User: The target is a winged helix-turn-helix domain-containing protein from Planctomycetota.

Target sequence: MTPNHRSNDPPTSAMAGRDMESSGLARMQRGRCLRAVIETPGLTAREIEDRTEVKAHKRLPELRQSGLVVNGPARVCRISGRRAMTWLPAKHATTSRGDCA

Starting nanobody, numbered sequentially: QVQLVESGGGLVRTGGSLRLSCAASGSTSGDLVFKWYRQAPGLQREWIATIFDEGVILYASSVEGRFTGSRENEETVYLYLNNLEPEDTAVYYCEVIDVDTLTSYWGQGTQVTVSS

Predicted starting complex, target first:
């Protein structure tokens, strides 16, 4: 077999386990981020990180793409002092009034 | 793989009530979020409620106050439809999202018909 065969070998089970553990950790962190957004709508990603100690900057876009959260109005973040978008639980796609689509 | 079964639809008179259910079966790995939608003939599908894992529920304004969601357990939710009116006639659909995998699954729908 060519060098390509060696590069196609699957990772060792220890490395695969670590990769799955990182993926499993990311899964648990998504739940924690979602809970924070539901419990206290209108936090920035940095404020969520401060409350939950998870990587909210990575998790919140994933949740948004899946239709669980949306961005709200930007404001000055209480932790960083810089303007940042806020995060809200998704009311799916339509406004509640007058926008029937 | 997750499979959804909606049930509880039917024919009721104006002012009547129904309880819809959505049960997820199969292998799930994490928190489940359930969403309810409806689609009347000739109209776009309308989101009506989201039931989050901790039992927090958001409603569309068109149904708020008349429809009540509840969560029986991690795999089953209900939607209580009260004070039904003919404009509530639609096929009601459930979507479930596994928060761990971000995979979404859809049921086939249950018909609700409200007669005057």
């Amino acid at each position: 077999m060519t060098p390509n065969h060696r590069s196609n070998d699957p990772p060792t089970s220890a490395m695969a386990g670590r990769d799955m553990e990182s993926s499993g950790l990311a899964r648990m962190q998504r739940g924690r981020c979602l809970r924070a957004v539901i419990e206290t709508p209108g936090l920035t990603a940095r404020e969520i990180e401060d409350r939950t100690e998870v990587k909210a900057h990575k998790r919140l876009p994933e949740l948004r793409q899946s239709g669980l959260v949306v961005n709200g109005p930007a404001r000055v973040c209480r932790i960083s002092g810089r303007r940042a978008m806020t995060w809200l639980p998704a009311k799916h796609a339509t406004t509640s009034r007058g926008d029937c689509a | 793989q997750v499979q959804l079964v909606e049930s509880g639809g039917g024919l009721v008179r104006t002012g009547g009530s129904l309880r819809l259910s959505c049960a997820a079966s199969g292998s799930t790995s994490g928190d489940l979020v359930f969403k309810w939608y409806r689609q009347a003939p000739g109209l776009q599908r309308e989101w009506i409620a989201t039931i989050f894992d901790e039992g927090v529920i958001l409603y569309a304004s068109s149904v708020e106050g008349r429809f009540t969601g509840s969560r029986e357990n991690e795999e089953t939710v209900y939607l209580y439809l009260n004070n039904l009116e003919p404009e509530d006639t639609a096929v009601y659909y459930c979507e479930v999202i596994d928060v761990d995998t971000l995979t979404s699954y859809w049921g086939q729908g249950t018909q609700v018909t409200v007669s005057s």

Advisor: All structures and outcomes here are computed predictions, with no experimental check.

User: What does K to E at binder position 35 do?

Advisor: Predicted binding is far weaker, so the parent sequence stays. K35, in CDR1, hydrogen-bonds to the backbone of target G67, while the variant cannot be placed reliably on the target. Lysine can donate a hydrogen bond to a backbone carbonyl and glutamate cannot, which may explain the loss.

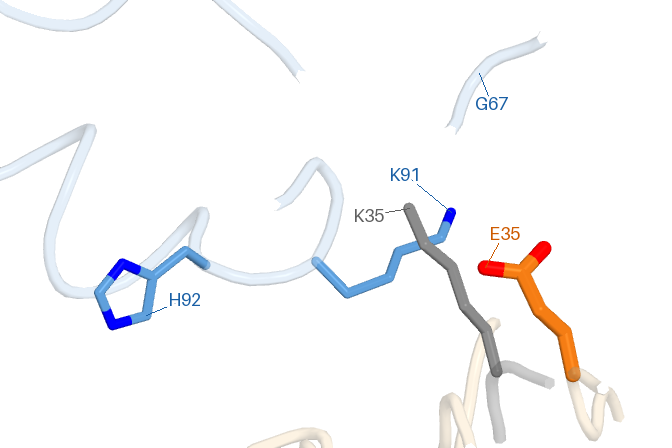
K to E at 35 is shown near target G67, K91 and H92, with the old side chain gray, the new one orange and target residues blue. Dashes in these pictures mark polar contacts in a single prediction; the description keeps to bonds found in a majority of the models.

User: What about Y to F at position 59 with L to E at 102?

Advisor: The pair is predicted to be strongly deleterious and is dropped. In the parent sequence, the backbone of Y59 in CDR2 hydrogen-bonds to target K91, and L102 in CDR3 rests against target R30, E62 and S66. The variant has no dependable binding mode. A new carboxylate beside target E62 could be repelled, but neither replacement is isolated.

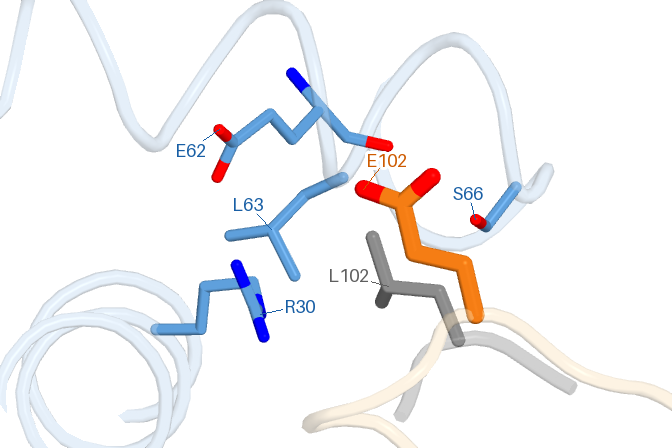
L to E at 102 is laid onto the parent's pose near target R30, E62, L63 and S66.

User: And V to W at position 99?

Advisor: Predicted affinity decreases sharply, and valine stays. V99, in CDR3, nestles against target R30 and L34, and its backbone hydrogen-bonds to R30. With tryptophan the docking is uncertain, perhaps because the indole is too large for this spot.

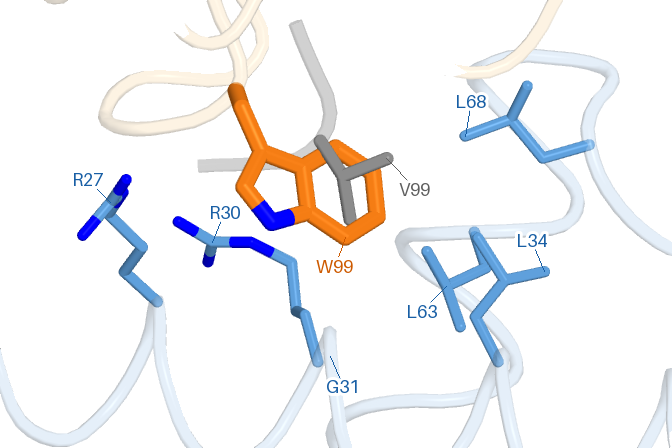
V to W at 99 is shown among target R27, R30, G31, L34, L63 and L68.

User: How does D to N at position 31 fare with E to N at 54?

Advisor: Together they are predicted to be neutral, so the parent sequence stands. D31 in CDR1 and E54 in CDR2 both form salt bridges with target R35, whereas the asparagines only graze the target. The binder's Y59 also loses its backbone hydrogen bond. Relieving repulsion between E54 and target E39 might offset these losses, or the bridges may contribute little.

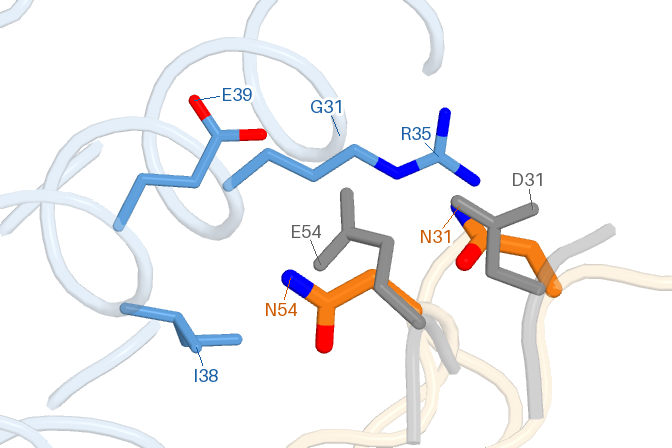
D to N at 31 and E to N at 54 appear near target G31, R35, I38 and E39, with the old binder laid onto the new pose.

User: What happens with L to W at position 58?

Advisor: The variant is predicted to bind much more weakly and is discarded. L58, in CDR2, lies against target P89, and tryptophan leaves the binder's placement unresolved. The space beside the proline probably cannot take so bulky a ring.

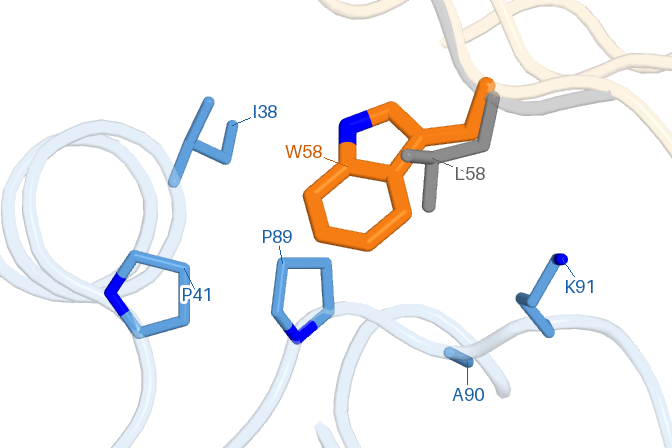
L to W at 58 is laid onto the parent's pose near target I38, P41, P89, A90 and K91.

User: How about F to W at position 52 with I to T at 97?

Advisor: This variant is far inferior by the score, and neither replacement is kept. F52 in CDR2 covers a nonpolar patch of target L34, I38 and P89, while I97 in CDR3 meets target L68. No trustworthy complex emerges. Crowding at 52, lost hydrophobic contact at 97, or both could be responsible.

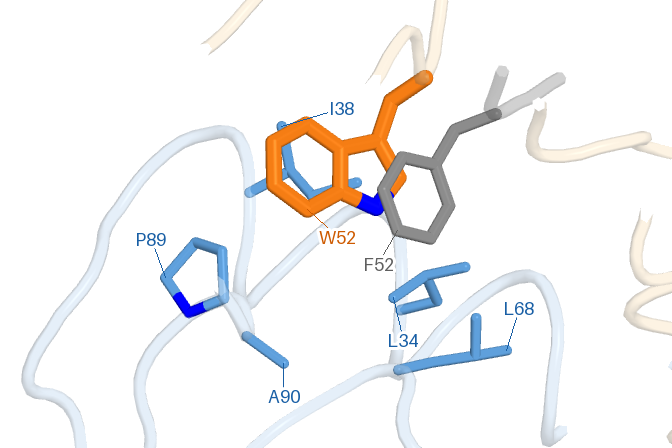
F to W at 52 is shown with target L34, I38, L68, P89 and A90.

User: What does Y to E at position 59 do alone?

Advisor: Predicted affinity is essentially unchanged, and tyrosine stays. The backbone hydrogen bond to target K91 fades to a glancing contact, and the binder's L102 loses touch with target S66. Neither that bond nor the aromatic ring seems essential.

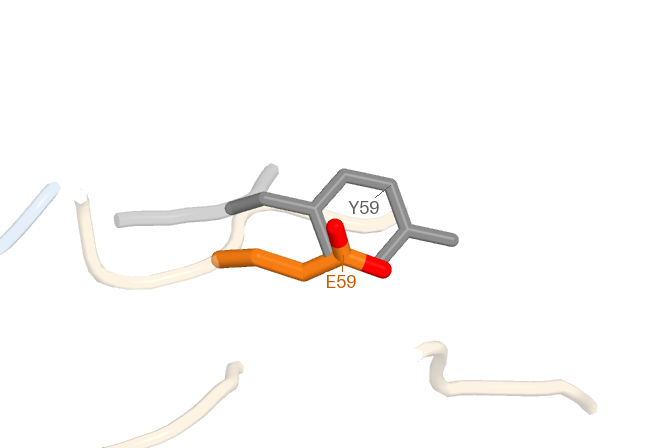
Y to E at 59 is shown with no target residue close enough to draw.

User: And L to F at position 102?

Advisor: Predicted binding is much weaker, so leucine remains. It fits against target R30, E62 and S66, but the phenylalanine variant finds no convincing position. Both side chains are hydrophobic, which suggests that size and shape matter here.

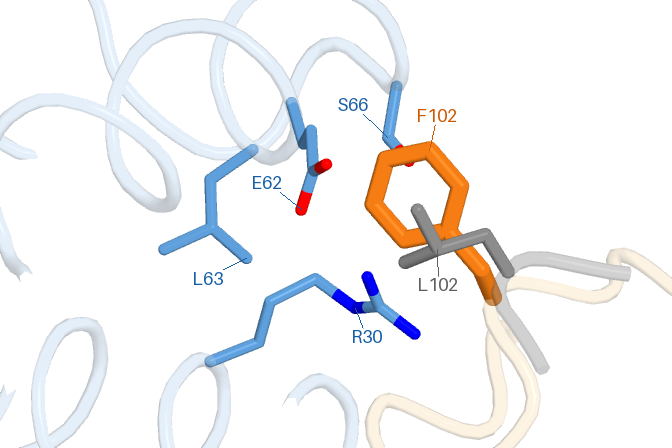
L to F at 102 is shown beside target R30, E62, L63 and S66.

User: What about F to Y at position 52?

Advisor: This replacement is predicted to be beneficial, and the variant becomes the parent sequence. The ring keeps its contacts with target L34, I38 and P89, while the added hydroxyl hydrogen-bonds to the backbone of target L68 and A90. Satisfying backbone polar groups beside a nonpolar patch plausibly explains the gain, even though the binder's Y59 loses its bond to target K91.

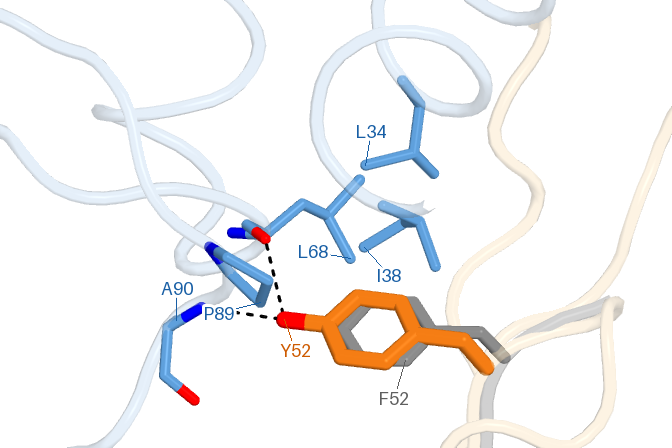
F to Y at 52 is shown among target L34, I38, L68, P89 and A90.

User: How does D to N at position 31 do with I to T at 57?

Advisor: The score is about level, so neither is adopted. N31 gives up the salt bridge to target R35 and just brushes target G31. Position 57, in CDR2, makes no lasting contact with either side chain. Elsewhere, the binder's V99 gains target L68 and its L102 loses target S66. Again the bridge looks dispensable.

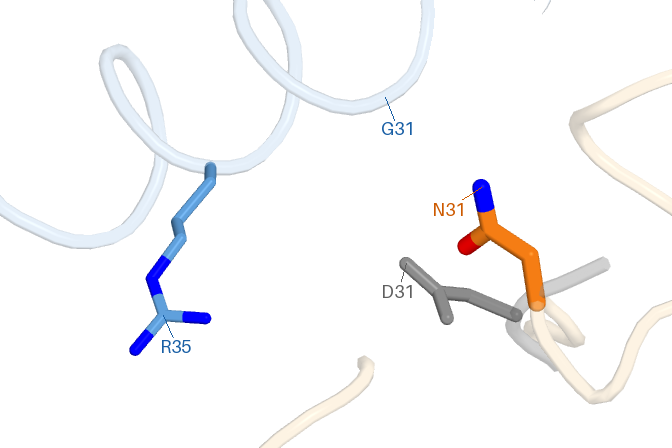
D to N at 31 is shown near target G31 and R35.

User: What comes of V to K at position 99?

Advisor: Predicted affinity decreases, and the variant is set aside. Lysine still touches target L34 but loses both the side-chain contact and the backbone hydrogen bond with target R30. The binder shifts, its T50 bonding to the backbone of target A90 and its D31 leaving target R35. Taken with the tryptophan result, this suggests a site suited to a compact, nonpolar residue.

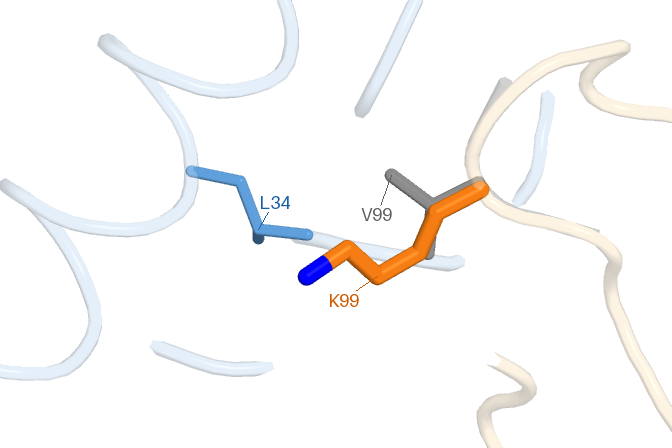
V to K at 99 appears beside target L34, with the old binder laid onto the new pose.

User: What about V to L at position 56 with D to Q at 100?

Advisor: The variant is predicted to bind more tightly and takes over as the parent sequence. In CDR2, L56 reaches target P89 as well as I38. In CDR3, Q100 gives up aspartate's salt bridge to target R27 but still leans on it and keeps the backbone hydrogen bond to target R30. The binder's V99 gains target L68 but loses its own hydrogen bond, and D31 loses its salt bridge. Extra nonpolar contact may help, though neither replacement can be credited alone.

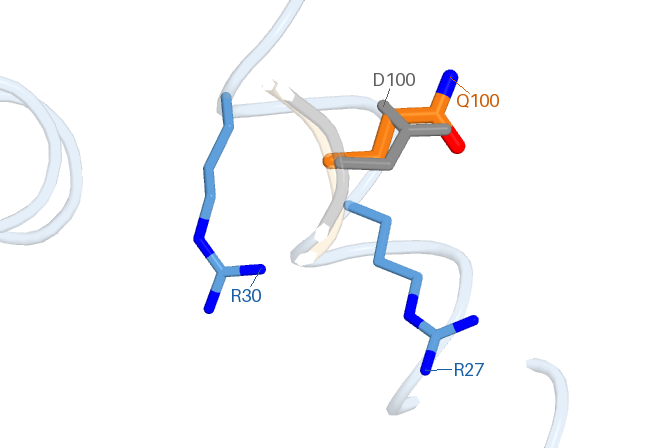
D to Q at 100 is shown with target R27 and R30.

User: And S to K at position 104?

Advisor: It is predicted to be neutral and is not carried forward. S104, in CDR3, has no persistent contact, whereas lysine reaches target S66 and hydrogen-bonds to its backbone. The binder's E54 also gains contact with target R35. These additions bring no clear advantage, possibly because fixing a flexible lysine in place has its own cost.

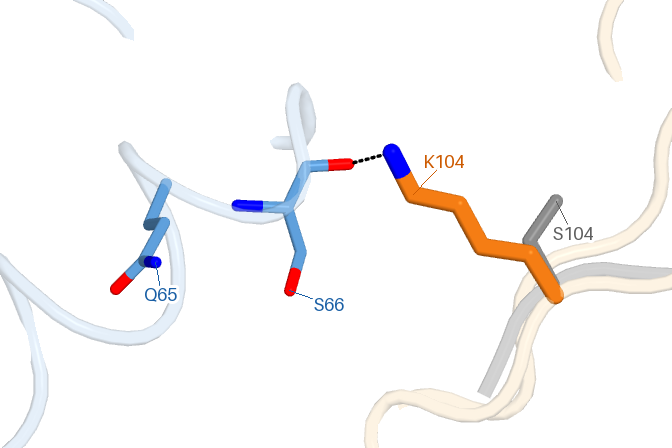
S to K at 104 is shown near target Q65 and S66.

User: How does L to I at position 58 fare with Y to Q at 59?

Advisor: The variant is inferior by the score, so the parent sequence holds. L58 touches target P89 and K91, but isoleucine retains only K91. Q59 loses tyrosine's faint contact with that lysine, while the binder's E54 gains a salt bridge to target R35. Since 59 tolerated glutamate, the lost proline contact is the likelier cause, though it is not isolated.

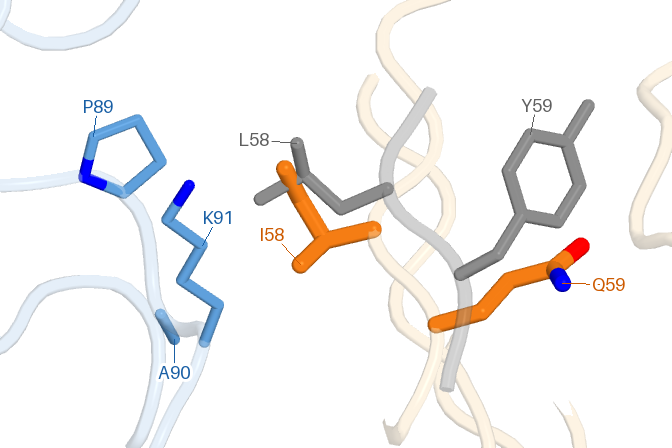
L to I at 58 and Y to Q at 59 are shown near target P89, A90 and K91.

User: What does Y to T at position 52 do?

Advisor: It is predicted to be severely deleterious, and tyrosine stays. The modelled complex becomes unreliable. Threonine has a hydroxyl too, but is probably too short to cover target L34, I38 and P89 or reach the backbone of L68 and A90.

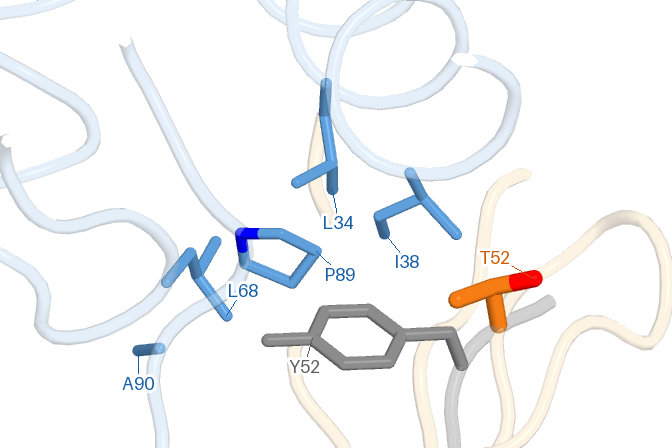
Y to T at 52 is shown with target L34, I38, L68, P89 and A90.

User: What about D to M at position 53?

Advisor: Predicted affinity increases, making this variant the parent sequence. D53, in CDR2, scarcely meets target R35, whereas methionine lies against both L34 and R35. The binder's D31 and E54 also gain salt bridges with that arginine. A flexible, nonpolar side chain likely suits the leucine and the arginine's aliphatic stem, and removing one of several nearby acids may help the others pair.

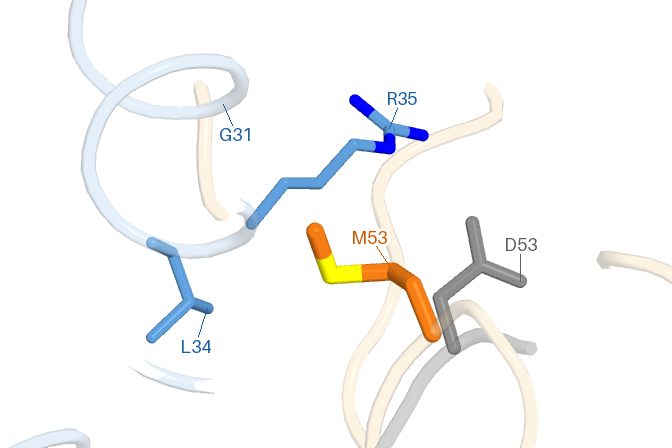
D to M at 53 is shown beside target G31, L34 and R35.

User: And E to N at position 54 with Q to D at 100?

Advisor: Predicted binding is about as strong as before, and neither is retained. N54 trades the salt bridge and contact with target R35 for contact with target I38. D100, like glutamine, touches target R27 and bonds through its backbone to target R30, while the binder's V99 loses target L68. Both positions seem tolerant, unless their effects cancel.

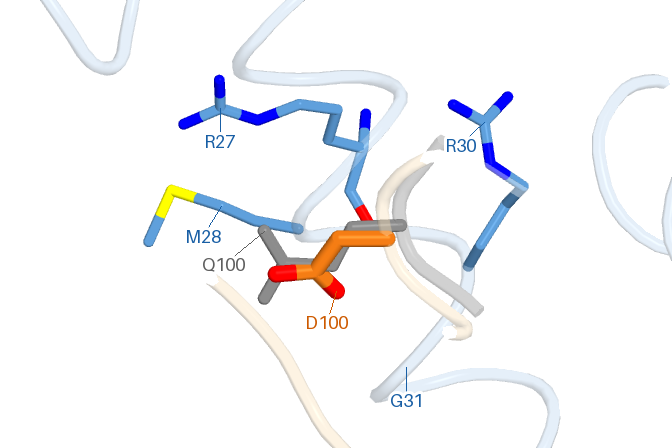
Q to D at 100 is shown among target R27, M28, R30 and G31.

User: How about I to V at position 97 with S to K at 104?

Advisor: The pair is predicted to be neutral, leaving the parent sequence unchanged. V97 maintains isoleucine's contact with target L68, and K104 adds one with target S66. As lysine alone made little difference earlier, the smaller hydrophobic residue at 97 appears sufficient.

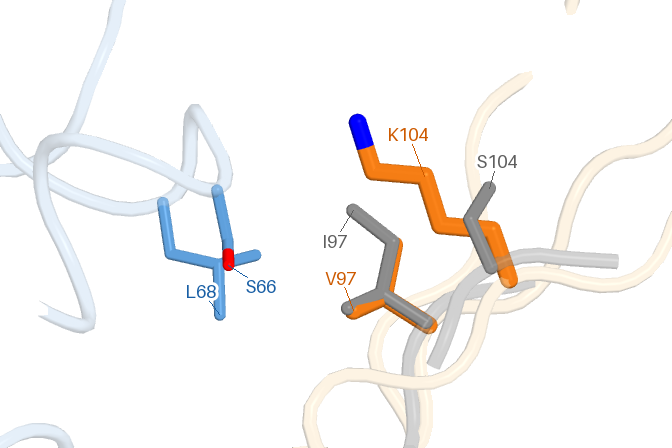
I to V at 97 and S to K at 104 are shown with target S66 and L68.

User: What does L to V at position 56 do?

Advisor: Predicted affinity hardly moves, and leucine is kept. Valine holds on to target I38 but no longer reaches P89. That extra contact therefore seems to matter little in this background, and the contacts leave the earlier gain from L56 with Q100 unexplained.

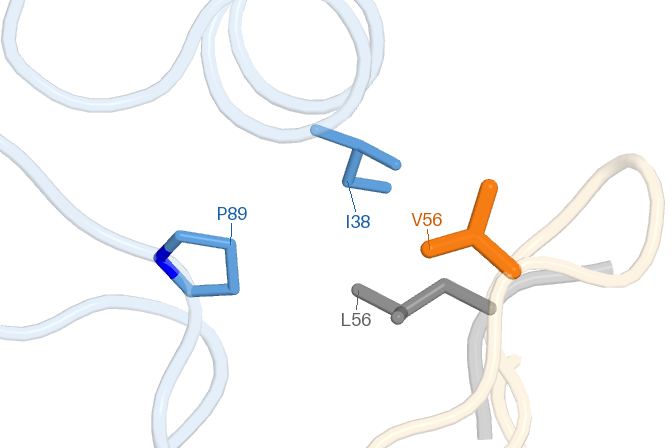
L to V at 56 is shown beside target I38 and P89.

User: Which design is best overall?

Advisor: It carries F to Y at 52, D to M at 53, V to L at 56 and D to Q at 100. It is far superior to the start by the score, and its interface is predicted with confidence.

Final sequence: QVQLVESGGGLVRTGGSLRLSCAASGSTSGDLVFKWYRQAPGLQREWIATIYMEGLILYASSVEGRFTGSRENEETVYLYLNNLEPEDTAVYYCEVIDVQTLTSYWGQGTQVTVSS

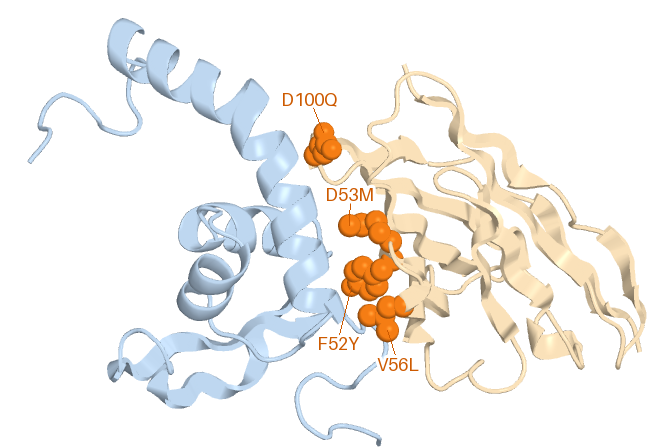
The final complex shows the target in pale blue and the binder in pale orange, with side chains that differ from the start as orange spheres.

User: What does this target want from a binder?

Advisor: The predictions favor well-fitted coverage of the nonpolar surface formed by target L34, I38, L68 and P89. Tyrosine at binder position 52 is central, pairing a ring with hydrogen bonds to the target backbone. Around it, they favor methionine at 53 against target L34 and R35, leucine at 58 against P89, and leucine or valine at 56 against I38. In CDR3, they favor isoleucine or valine at 97, compact valine at 99, and leucine at 102 beside target R30 and E62. Binder K35 is worth keeping for its bond to the backbone of target G67. Binder V33 and framework W47 also make contact but are never varied.

Binder positions 31, 54, 57, 59, 100 and 104 look more forgiving, and salt bridges to the target's arginines appear optional. The predictions argue against large aromatics at binder positions 58, 99 and 102, a short side chain at 52, lysine at 99 and a reversed charge at 35.